The target is a MoaD/ThiS family protein from Myxococcia, possibly a single domain of it: MAVFVVPPALEAELGQDVVRSDAPDVASLLAEVRLRLSVERQALLERGALLVNGRSIHRLRGLDTPLAPEDQVWLVFPAAGG

The starting antibody Fv, numbered sequentially along each chain, is: VH: DVQLQESGPSLVKPSQTLSLTCSVTGDSISSGIWSWIRKFPGNRLEYMGFVFYTGFTIYNPSLKSRISITRDTSKNQYYLDLNSVTTEDTATYYCANLRRNYWGQGTLVTVSA VL: DIVLTQSPATLSVTPGNSVSLSCRASQSVDIDLHWYQQKSHESPRLLIKYASTLESGIPSRFSGSGSGTDFTLSINSVETEDFGMYFCQQRFYHLATFGGGTKLEIK

Predicted structure:
């Protein structure tokens, strides 16, 4: 199963620090996670940068990036100049 | 009961590598995010970085060229190596898992010639 | 870097009185702002998580409020055991940062 590493901002609603999933790609994983969030928290999924195994999905296949077993997906919020 | 315990030298000479161990009992480091945090004289806290249980790391940019955080899941331990230390690295060092609210007792490391 | 600015740096209070401590973030951290107490020679003790949620085992005289950039820790009827350092911490961004702290001392 692939692993979504839950960012702190979503931890309270998801109730766990990782979500394991058989999702075949990043888009499918995010859809699964979105279903478990309030509308307010869903907006955070659009604000962050997505990494697969430490690489930005923009350097891969974007949301269509395939997921293998034990791949780790991170959602990180880069600080704006500060 | 979960316990995090820092161990390592209390005195390190300038230019050497500061190496600390966090021993974890009562929970497994095979999951979660495991951090190092330090407190300077004058009560300033600095988040140094973390290792995820897969080995993925993120470090404070101010330390990026000098810091390494690693783990050994078979020993249930994770480690801090801080290279090329100066007297400005004198601090109390804590291991922590912030999301689970685990903190070690802290260990004072003095960097002095 | 996310800077958390705490004020005041030192707060002198007579036990029984109520106080408020301020933490301001240089940019929004949403509700991902946490409050710790630290006494001499102890590890930080979590008081409030996610701006306003009281940690289990923490007395109800502690409360937190705010979102975005401006946050307040309130202590109703300060007790002698409450004196020490107080830190705010953000975890919204992938690296946590801490405020400079407020020292709560007896007047």
């Amino acid at each position: 199963m692939a692993v979504f590493v839950v960012p702190p901002a979503l931890e309270a609603e998801l109730g766990q620090d990782v979500v394991r999933s058989d999702a075949p790609d990043v888009a499918s994983l995010l859809a699964e996670v979105r279903l478990r969030l309030s509308v307010e928290r869903q907006a955070l999924l659009e604000r962050g940068a997505l990494l697969v195994n430490g690489r930005s999905i923009h350097r891969l296949r974007g949301l269509d990036t395939p997921l293998a077993p034990e791949d780790q997906v991170w959602l990180v919020f880069p600080a704006a100049g500060g | 009961d979960v316990q995090l315990q820092e161990s390592g030298p209390s005195l390190v000479k300038p230019s050497q590598t500061l190496s600390l161990t966090c021993s974890v009992t009562g929970d497994s480091i095979s999951s979660g995010i495991w951090s190092w945090i330090r407190k300077f004289p004058g009560n300033r806290l600095e988040y140094m970085g973390f290792v995820f249980y897969t080995g993925f790391t993120i470090y404070n940019p101010s330390l990026k060229s000098r810091i390494s955080i690693t783990r050994d899941t078979s020993k249930n331990q994770y480690y801090l190596d801080l290279n090329s230390v100066t007297t400005e690295d004198t601090a109390t060092y804590y291991c922590a898992n912030l999301r689970r609210n685990y903190w070690g007792q802290g260990t004072l490391v003095t960097v002095s010639a | 870097d996310i800077v958390l600015t705490q004020s005041p740096a030192t707060l002198s209070v007579t036990p029984g009185n109520s106080v408020s401590l301020s933490c301001r973030a240089s940019q929004s951290v949403d509700i991902d702002l946490h409050w710790y107490q630290q006494k001499s020679h102890e590890s930080p003790r979590l008081l409030i998580k996610y701006a306003s949620t009281l940690e289990s085992g923490i007395p109800s005289r502690f409360s937190g409020s705010g979102s975005g950039t401006d946050f307040t820790l309130s202590i109703n009827s300060v007790e002698t055991e409450d004196f020490g350092m107080y830190f705010c911490q953000q975890r919204f961004y992938h690296l946590a940062t801490f405020g400079g702290g407020t020292k709560l001392e007896i007047k």

All structures and binding effects described here come from computation, not measurement.

The light-chain Y50F/Y93L mutant is predicted to lose affinity for the target. In the parent sequence, Tyr50 in CDR-L2 hydrogen-bonds to target Glu11, and Tyr93 in CDR-L3 lies against the target loop of Phe77, Pro78 and Ala79. Phenylalanine lacks the hydroxyl for that bond, and leucine reshapes the loop contact. The mutant has no reliable modelled pose, so either could be responsible.

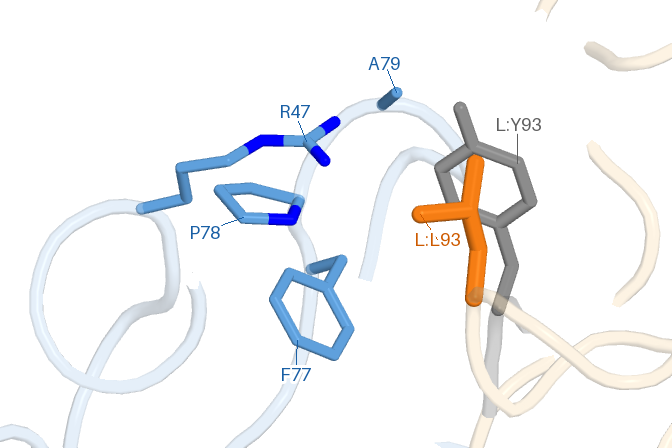
Light-chain Y93L near target Phe77, Pro78 and Ala79, with the old side chain gray, the new one orange and the target blue. The close-ups each come from a single predicted structure, whose polar contacts are dashed; the text counts only contacts that most of the models share.

The model suggests that heavy-chain F56E with light-chain Y50R leaves affinity lower than before. Phe56 in CDR-H2 rests on target Gly54 and Trp74, where a carboxylate would plausibly be a poor substitute for a ring. Arg50 could in principle pair with target Glu11, but the mutant's placement is too uncertain to tell.

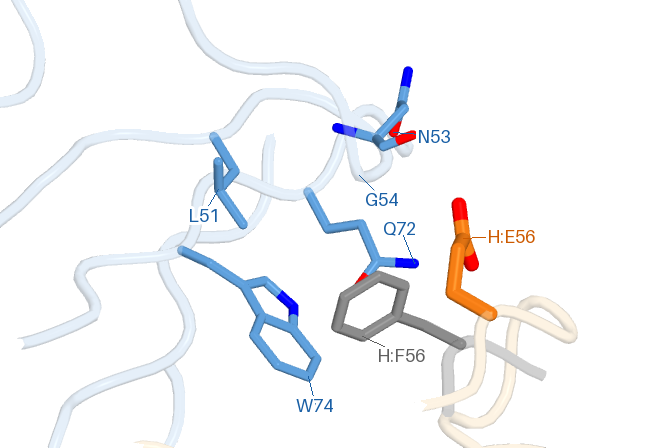
Heavy-chain F56E beside target Leu51, Gly54 and Trp74.

Under heavy-chain F56Y/R100N, predicted affinity goes down. Arg100 in CDR-H3 forms a salt bridge with target Asp17, which neutral asparagine cannot preserve, while Tyr56 brings a hydroxyl to a largely nonpolar contact. No dependable pose emerges to distinguish these costs.

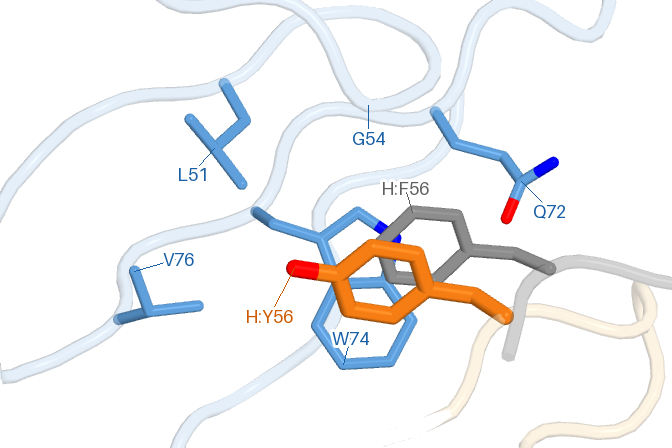
Heavy-chain F56Y among target Leu51, Gly54, Trp74 and Val76.

Think of heavy-chain R100F with light-chain Y93F as a predicted downgrade to binding. The ring at light-chain 93 survives, but the charge facing target Asp17 is again removed. That missing salt bridge is a reasonable suspect, although the new contacts are unresolved and neither replacement is tried alone.

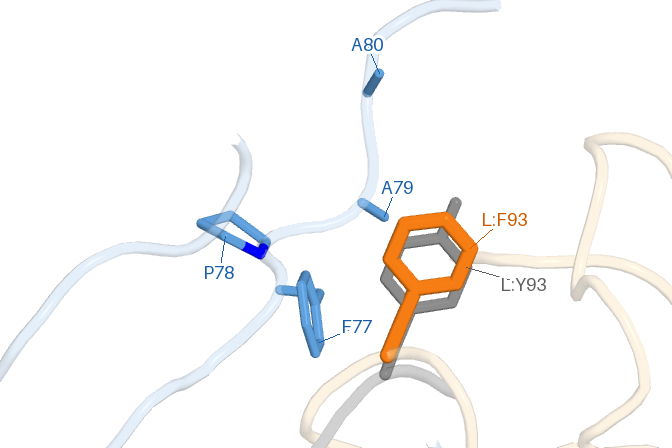
Light-chain Y93F along target Phe77 to Ala80.

Heavy-chain T54S is probably looser than the parent sequence, according to the model. Thr54 in CDR-H2 both hydrogen-bonds to target Gln72 and packs against it. Serine keeps the hydroxyl and gives up only a methyl group, yet the mutant cannot be placed with confidence. That methyl may matter in these particular surroundings, but the contacts do not settle the question.

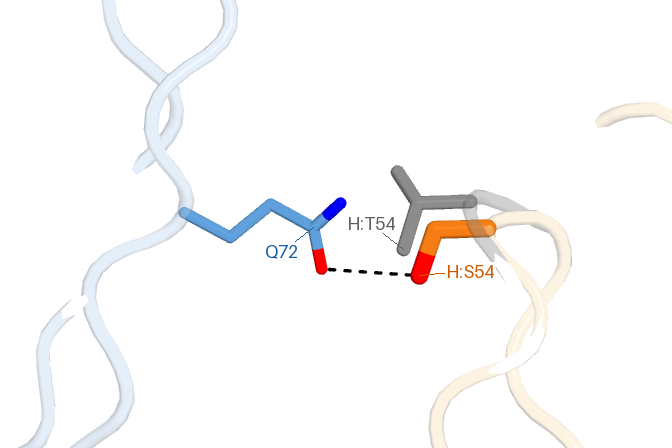
Heavy-chain T54S next to target Gln72.

Heavy-chain F52D with light-chain T53Q seems to hurt predicted binding, and yields no trustworthy pose. Light-chain Thr53 has no lasting contact with the target, whereas Phe52 in CDR-H2 covers the target strand residues Val5 and Trp74. Putting a small charged group on that hydrophobic surface is the likelier problem.

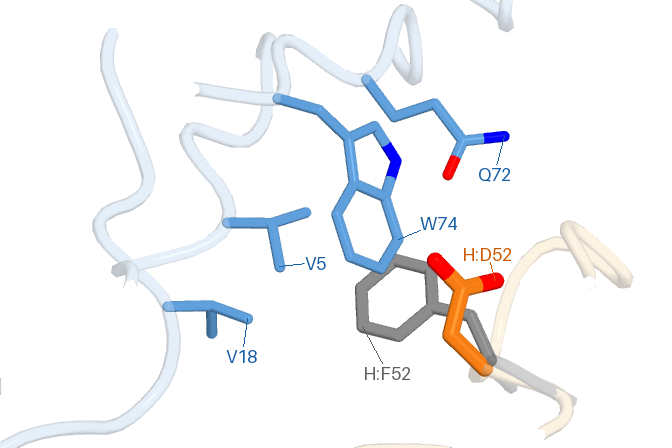
Heavy-chain F52D, overlaid on the parent pose, near target Val5, Val18 and Trp74.

The mutant combining heavy-chain F52I and light-chain Y93L is expected to lose affinity. Isoleucine is hydrophobic, but its branched shape may cover target Val5 and Trp74 less well than a flat ring does. The pose is uncertain, however, and Leu93, replacing the tyrosine on the target's Phe77 loop, could equally be at fault.

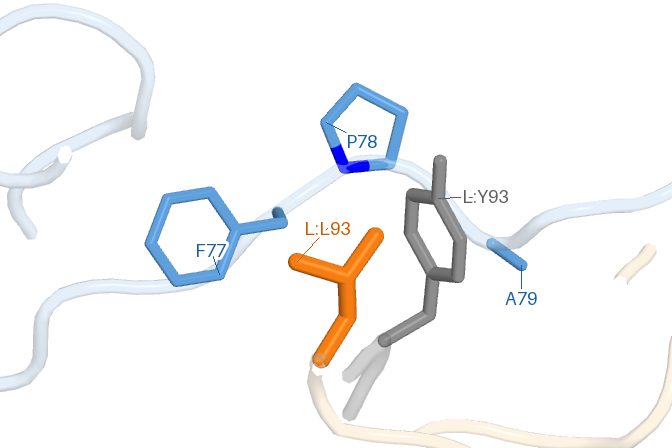
Light-chain Y93L beside target Phe77, Pro78 and Ala79.

The model suggests that heavy-chain F52N/T54G lowers affinity. Asparagine removes the ring from target Val5 and Trp74, and glycine has no side chain to bond with target Gln72. Weakening neighboring CDR-H2 contacts together may be why no convincing pose is found. None of these mutants is kept, so the parent sequence is still the starting one.

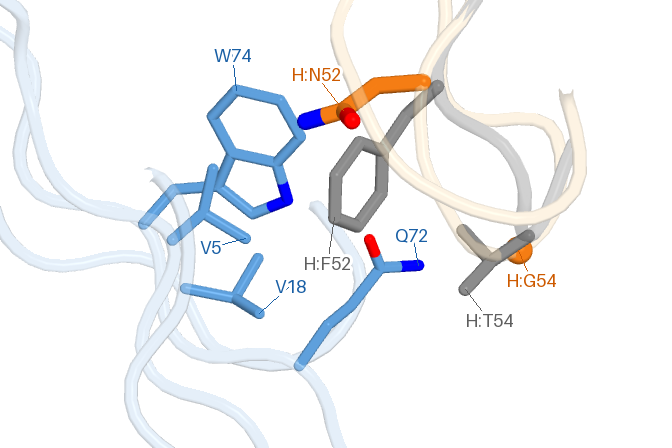
Heavy-chain F52N/T54G, overlaid on the parent pose, with target Val5, Gln72 and Trp74.

Under heavy-chain I33M with light-chain Y93Q, predicted affinity goes up. Ile33 in CDR-H1 only grazes target Trp74, while the longer, flexible methionine packs against it. Gln93 gives up tyrosine's contacts with target Pro78 and Ala79, but stays on Phe77 and hydrogen-bonds to its backbone.

Elsewhere, heavy-chain Ile58 and light-chain His94 also reach target Trp74, and His94 meets Pro7, while light-chain Ile2 and Gln27 lose packing on Ala79 and Ala80. Closer packing around the tryptophan may outweigh those losses, though the replacements cannot be credited separately. Both enter the parent sequence.

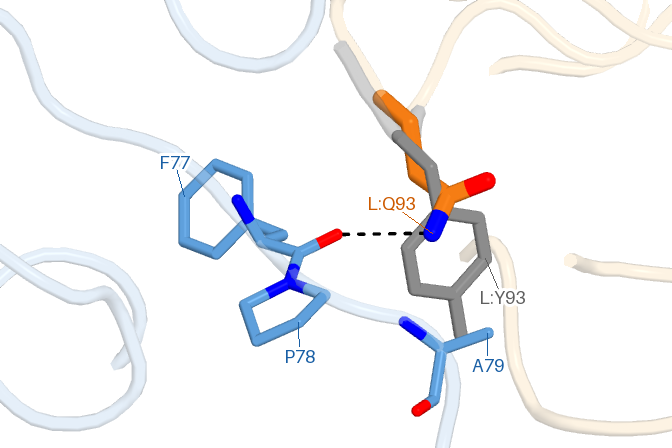
Light-chain Y93Q against target Phe77, Pro78 and Ala79.

Think of heavy-chain I58W with light-chain H94L as roughly neutral for predicted binding. Ile58 in CDR-H2 touches target Trp74, but the bulkier tryptophan finds no stable contact. In CDR-L3, Leu94 keeps histidine's packing on target Trp74 and Val76, while losing Pro7, Pro8 and a hydrogen bond to the Leu75 backbone. Light-chain Tyr50 picks up Pro8, but other contacts fade, so the contacts do not explain the even result. The parent sequence stays unchanged.

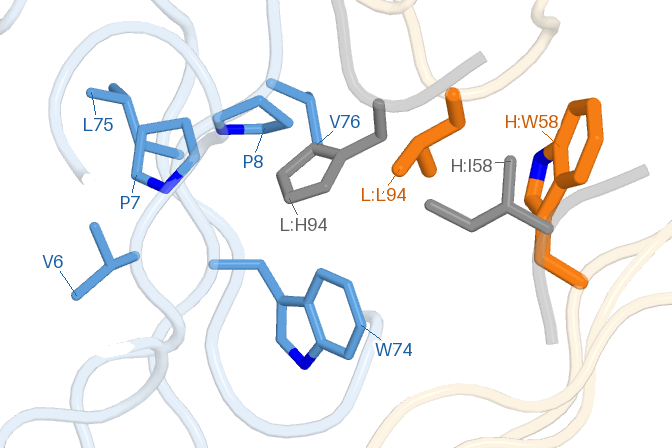
Light-chain H94L and heavy-chain I58W around target Pro7, Pro8, Trp74 and Val76.

Heavy-chain R99L probably binds more loosely than the parent sequence, by the model's estimate. Arg99 in CDR-H3 forms a salt bridge with target Glu11, hydrogen-bonds to the Val6 backbone and packs on Pro8 and Glu11. Leucine can supply neither polar interaction, and the mutant has no well-defined pose. As this is a lone replacement, it points directly to the arginine's value, and we keep Arg99.

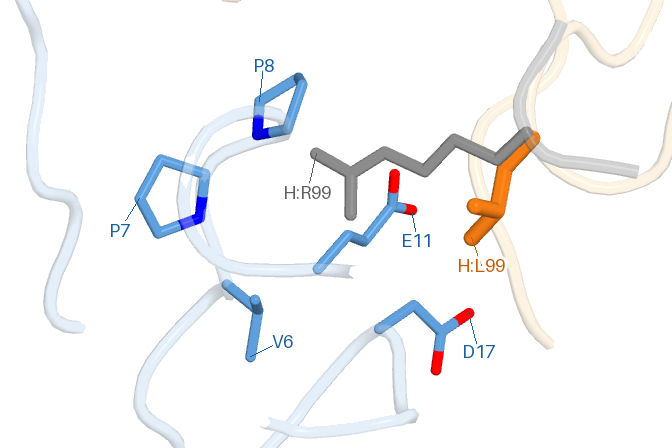
Heavy-chain R99L near target Val6, Pro8, Glu11 and Asp17.

Heavy-chain F56Y with light-chain F92Y seems to hurt predicted binding severely. Phe56 lies on target Gly54 and Trp74, and Phe92 in CDR-L3 sits among target Ala9, Leu44, Arg47 and Phe77. Each ring gains only a hydroxyl, which can be costly if crowded or buried without a partner. With no credible pose this remains an inference, and both phenylalanines stay.

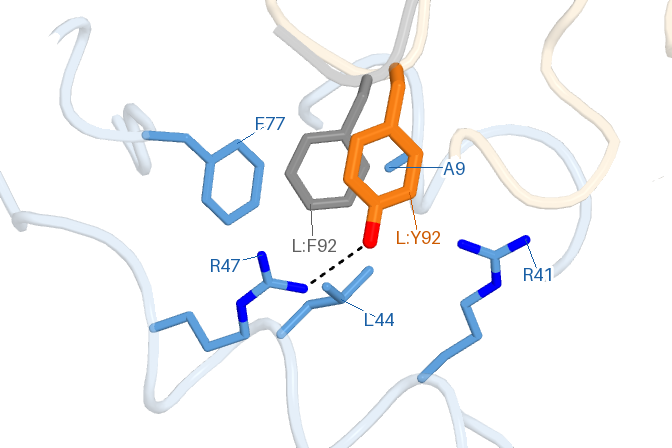
Light-chain F92Y among target Ala9, Leu44, Arg47 and Phe77.

The light-chain Q93V/H94Y mutant is predicted to gain affinity. Val93 still packs on target Phe77, although glutamine's backbone hydrogen bond is gone. Tyr94 retains histidine's contacts with target Pro7, Pro8, Trp74, Val76 and the Leu75 backbone, and adds a hydrogen bond to the Val5 backbone. A larger ring with a polar tip plausibly suits this mixture of nonpolar side chains and exposed backbone.

Light-chain Arg91 also gains a salt bridge with target Glu11, while heavy-chain Arg99 leaves Pro8 and light-chain Phe92 leaves Phe77. The two replacements join the parent sequence together.

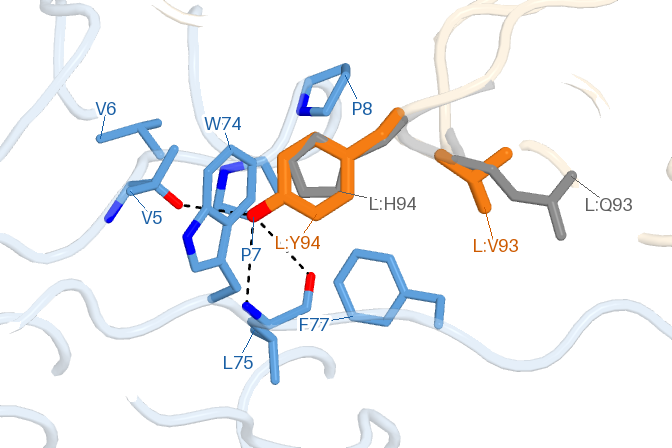
Light-chain Q93V/H94Y with target Val5, Pro7, Pro8, Trp74, Leu75 and Phe77.

The model suggests that light-chain D32M leaves affinity much higher than before. In the current parent sequence, Asp32 in CDR-L1 forms a salt bridge with target Arg41. Methionine instead packs on Ala9, in the target's short helix. Light-chain Tyr50 also regains its hydrogen bond to target Glu11, while light-chain Tyr94 loses its backbone bonds and heavy-chain Ile58 slips off Trp74.

A nonpolar side chain may fit this helix better than a carboxylate, which is costly to strip of water. Notice that giving up a salt bridge can improve a design. Met32 is carried forward.

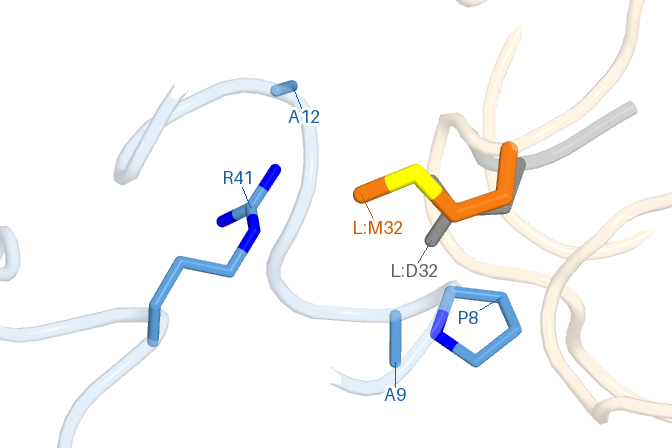
Light-chain D32M near target Pro8, Ala9, Ala12 and Arg41.

Under heavy-chain F52Y/T54S, predicted affinity goes up. Tyr52 keeps a ring on target Val5 and Trp74 and extends to Gln72. Ser54 preserves the hydrogen bond to Gln72 without threonine's packing. Elsewhere in the heavy chain, Phe56 gains target Leu51, Ile58 gains Val76 and Arg99 gains Asp17, while Tyr53 loses a hydrogen bond to Arg20.

Recall that T54S alone was unfavorable in the starting sequence. Tyrosine may now supply the packing that serine lacks, although the intervening replacements could also matter. Both are kept.

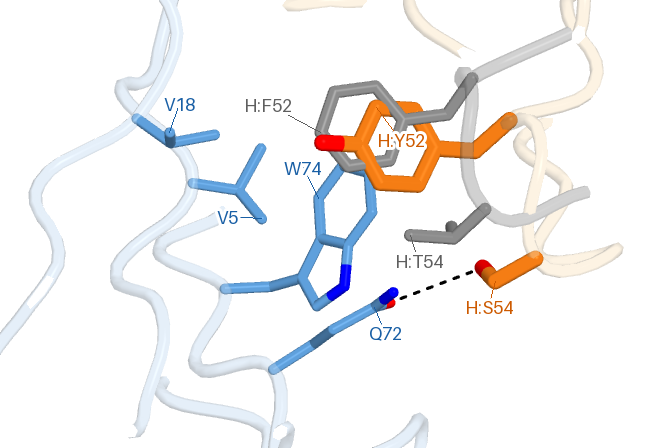
Heavy-chain F52Y/T54S beside target Val5, Gln72 and Trp74.

This mutant is the best design overall, predicted to bind far better than the start and with a confidently modelled interface: VH: DVQLQESGPSLVKPSQTLSLTCSVTGDSISSGMWSWIRKFPGNRLEYMGFVYYSGFTIYNPSLKSRISITRDTSKNQYYLDLNSVTTEDTATYYCANLRRNYWGQGTLVTVSA VL: DIVLTQSPATLSVTPGNSVSLSCRASQSVDIMLHWYQQKSHESPRLLIKYASTLESGIPSRFSGSGSGTDFTLSINSVETEDFGMYFCQQRFVYLATFGGGTKLEIK

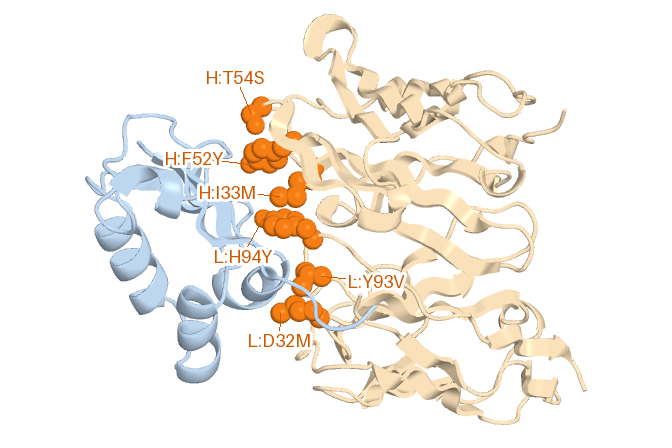
The final complex, with the target pale blue, the binder pale orange and side chains that differ from the start as orange spheres.

For this target, the predictions favor hydrophobic cover over Trp74 and its neighbors Val5, Leu51 and Val76. Heavy-chain Met33, Phe50, Tyr52, Phe56 and Ile58 provide it, together with light-chain Tyr94, which also reaches Pro7 and Pro8. Target Ala9 suits nonpolar partners, here light-chain Met32 and Phe92. Light-chain 93 need not be aromatic.

Around this core, the predictions favor arginines at heavy-chain 99 and 100 and light-chain 91, facing target Glu11 and Asp17. Hydroxyls at light-chain 50 and heavy-chain 54 bond to Glu11 and Gln72 respectively, and light-chain Asp30 pairs with Arg41.

The clearest things to avoid are leucine at heavy-chain 99 and a return to aspartate at light-chain 32. Paired replacements also caution against removing heavy-chain Arg100, losing the ring at heavy-chain 52, or altering heavy-chain Phe56, light-chain Tyr50 or light-chain Phe92. Serine at heavy-chain 54 is favored only in the later background, alongside Tyr52.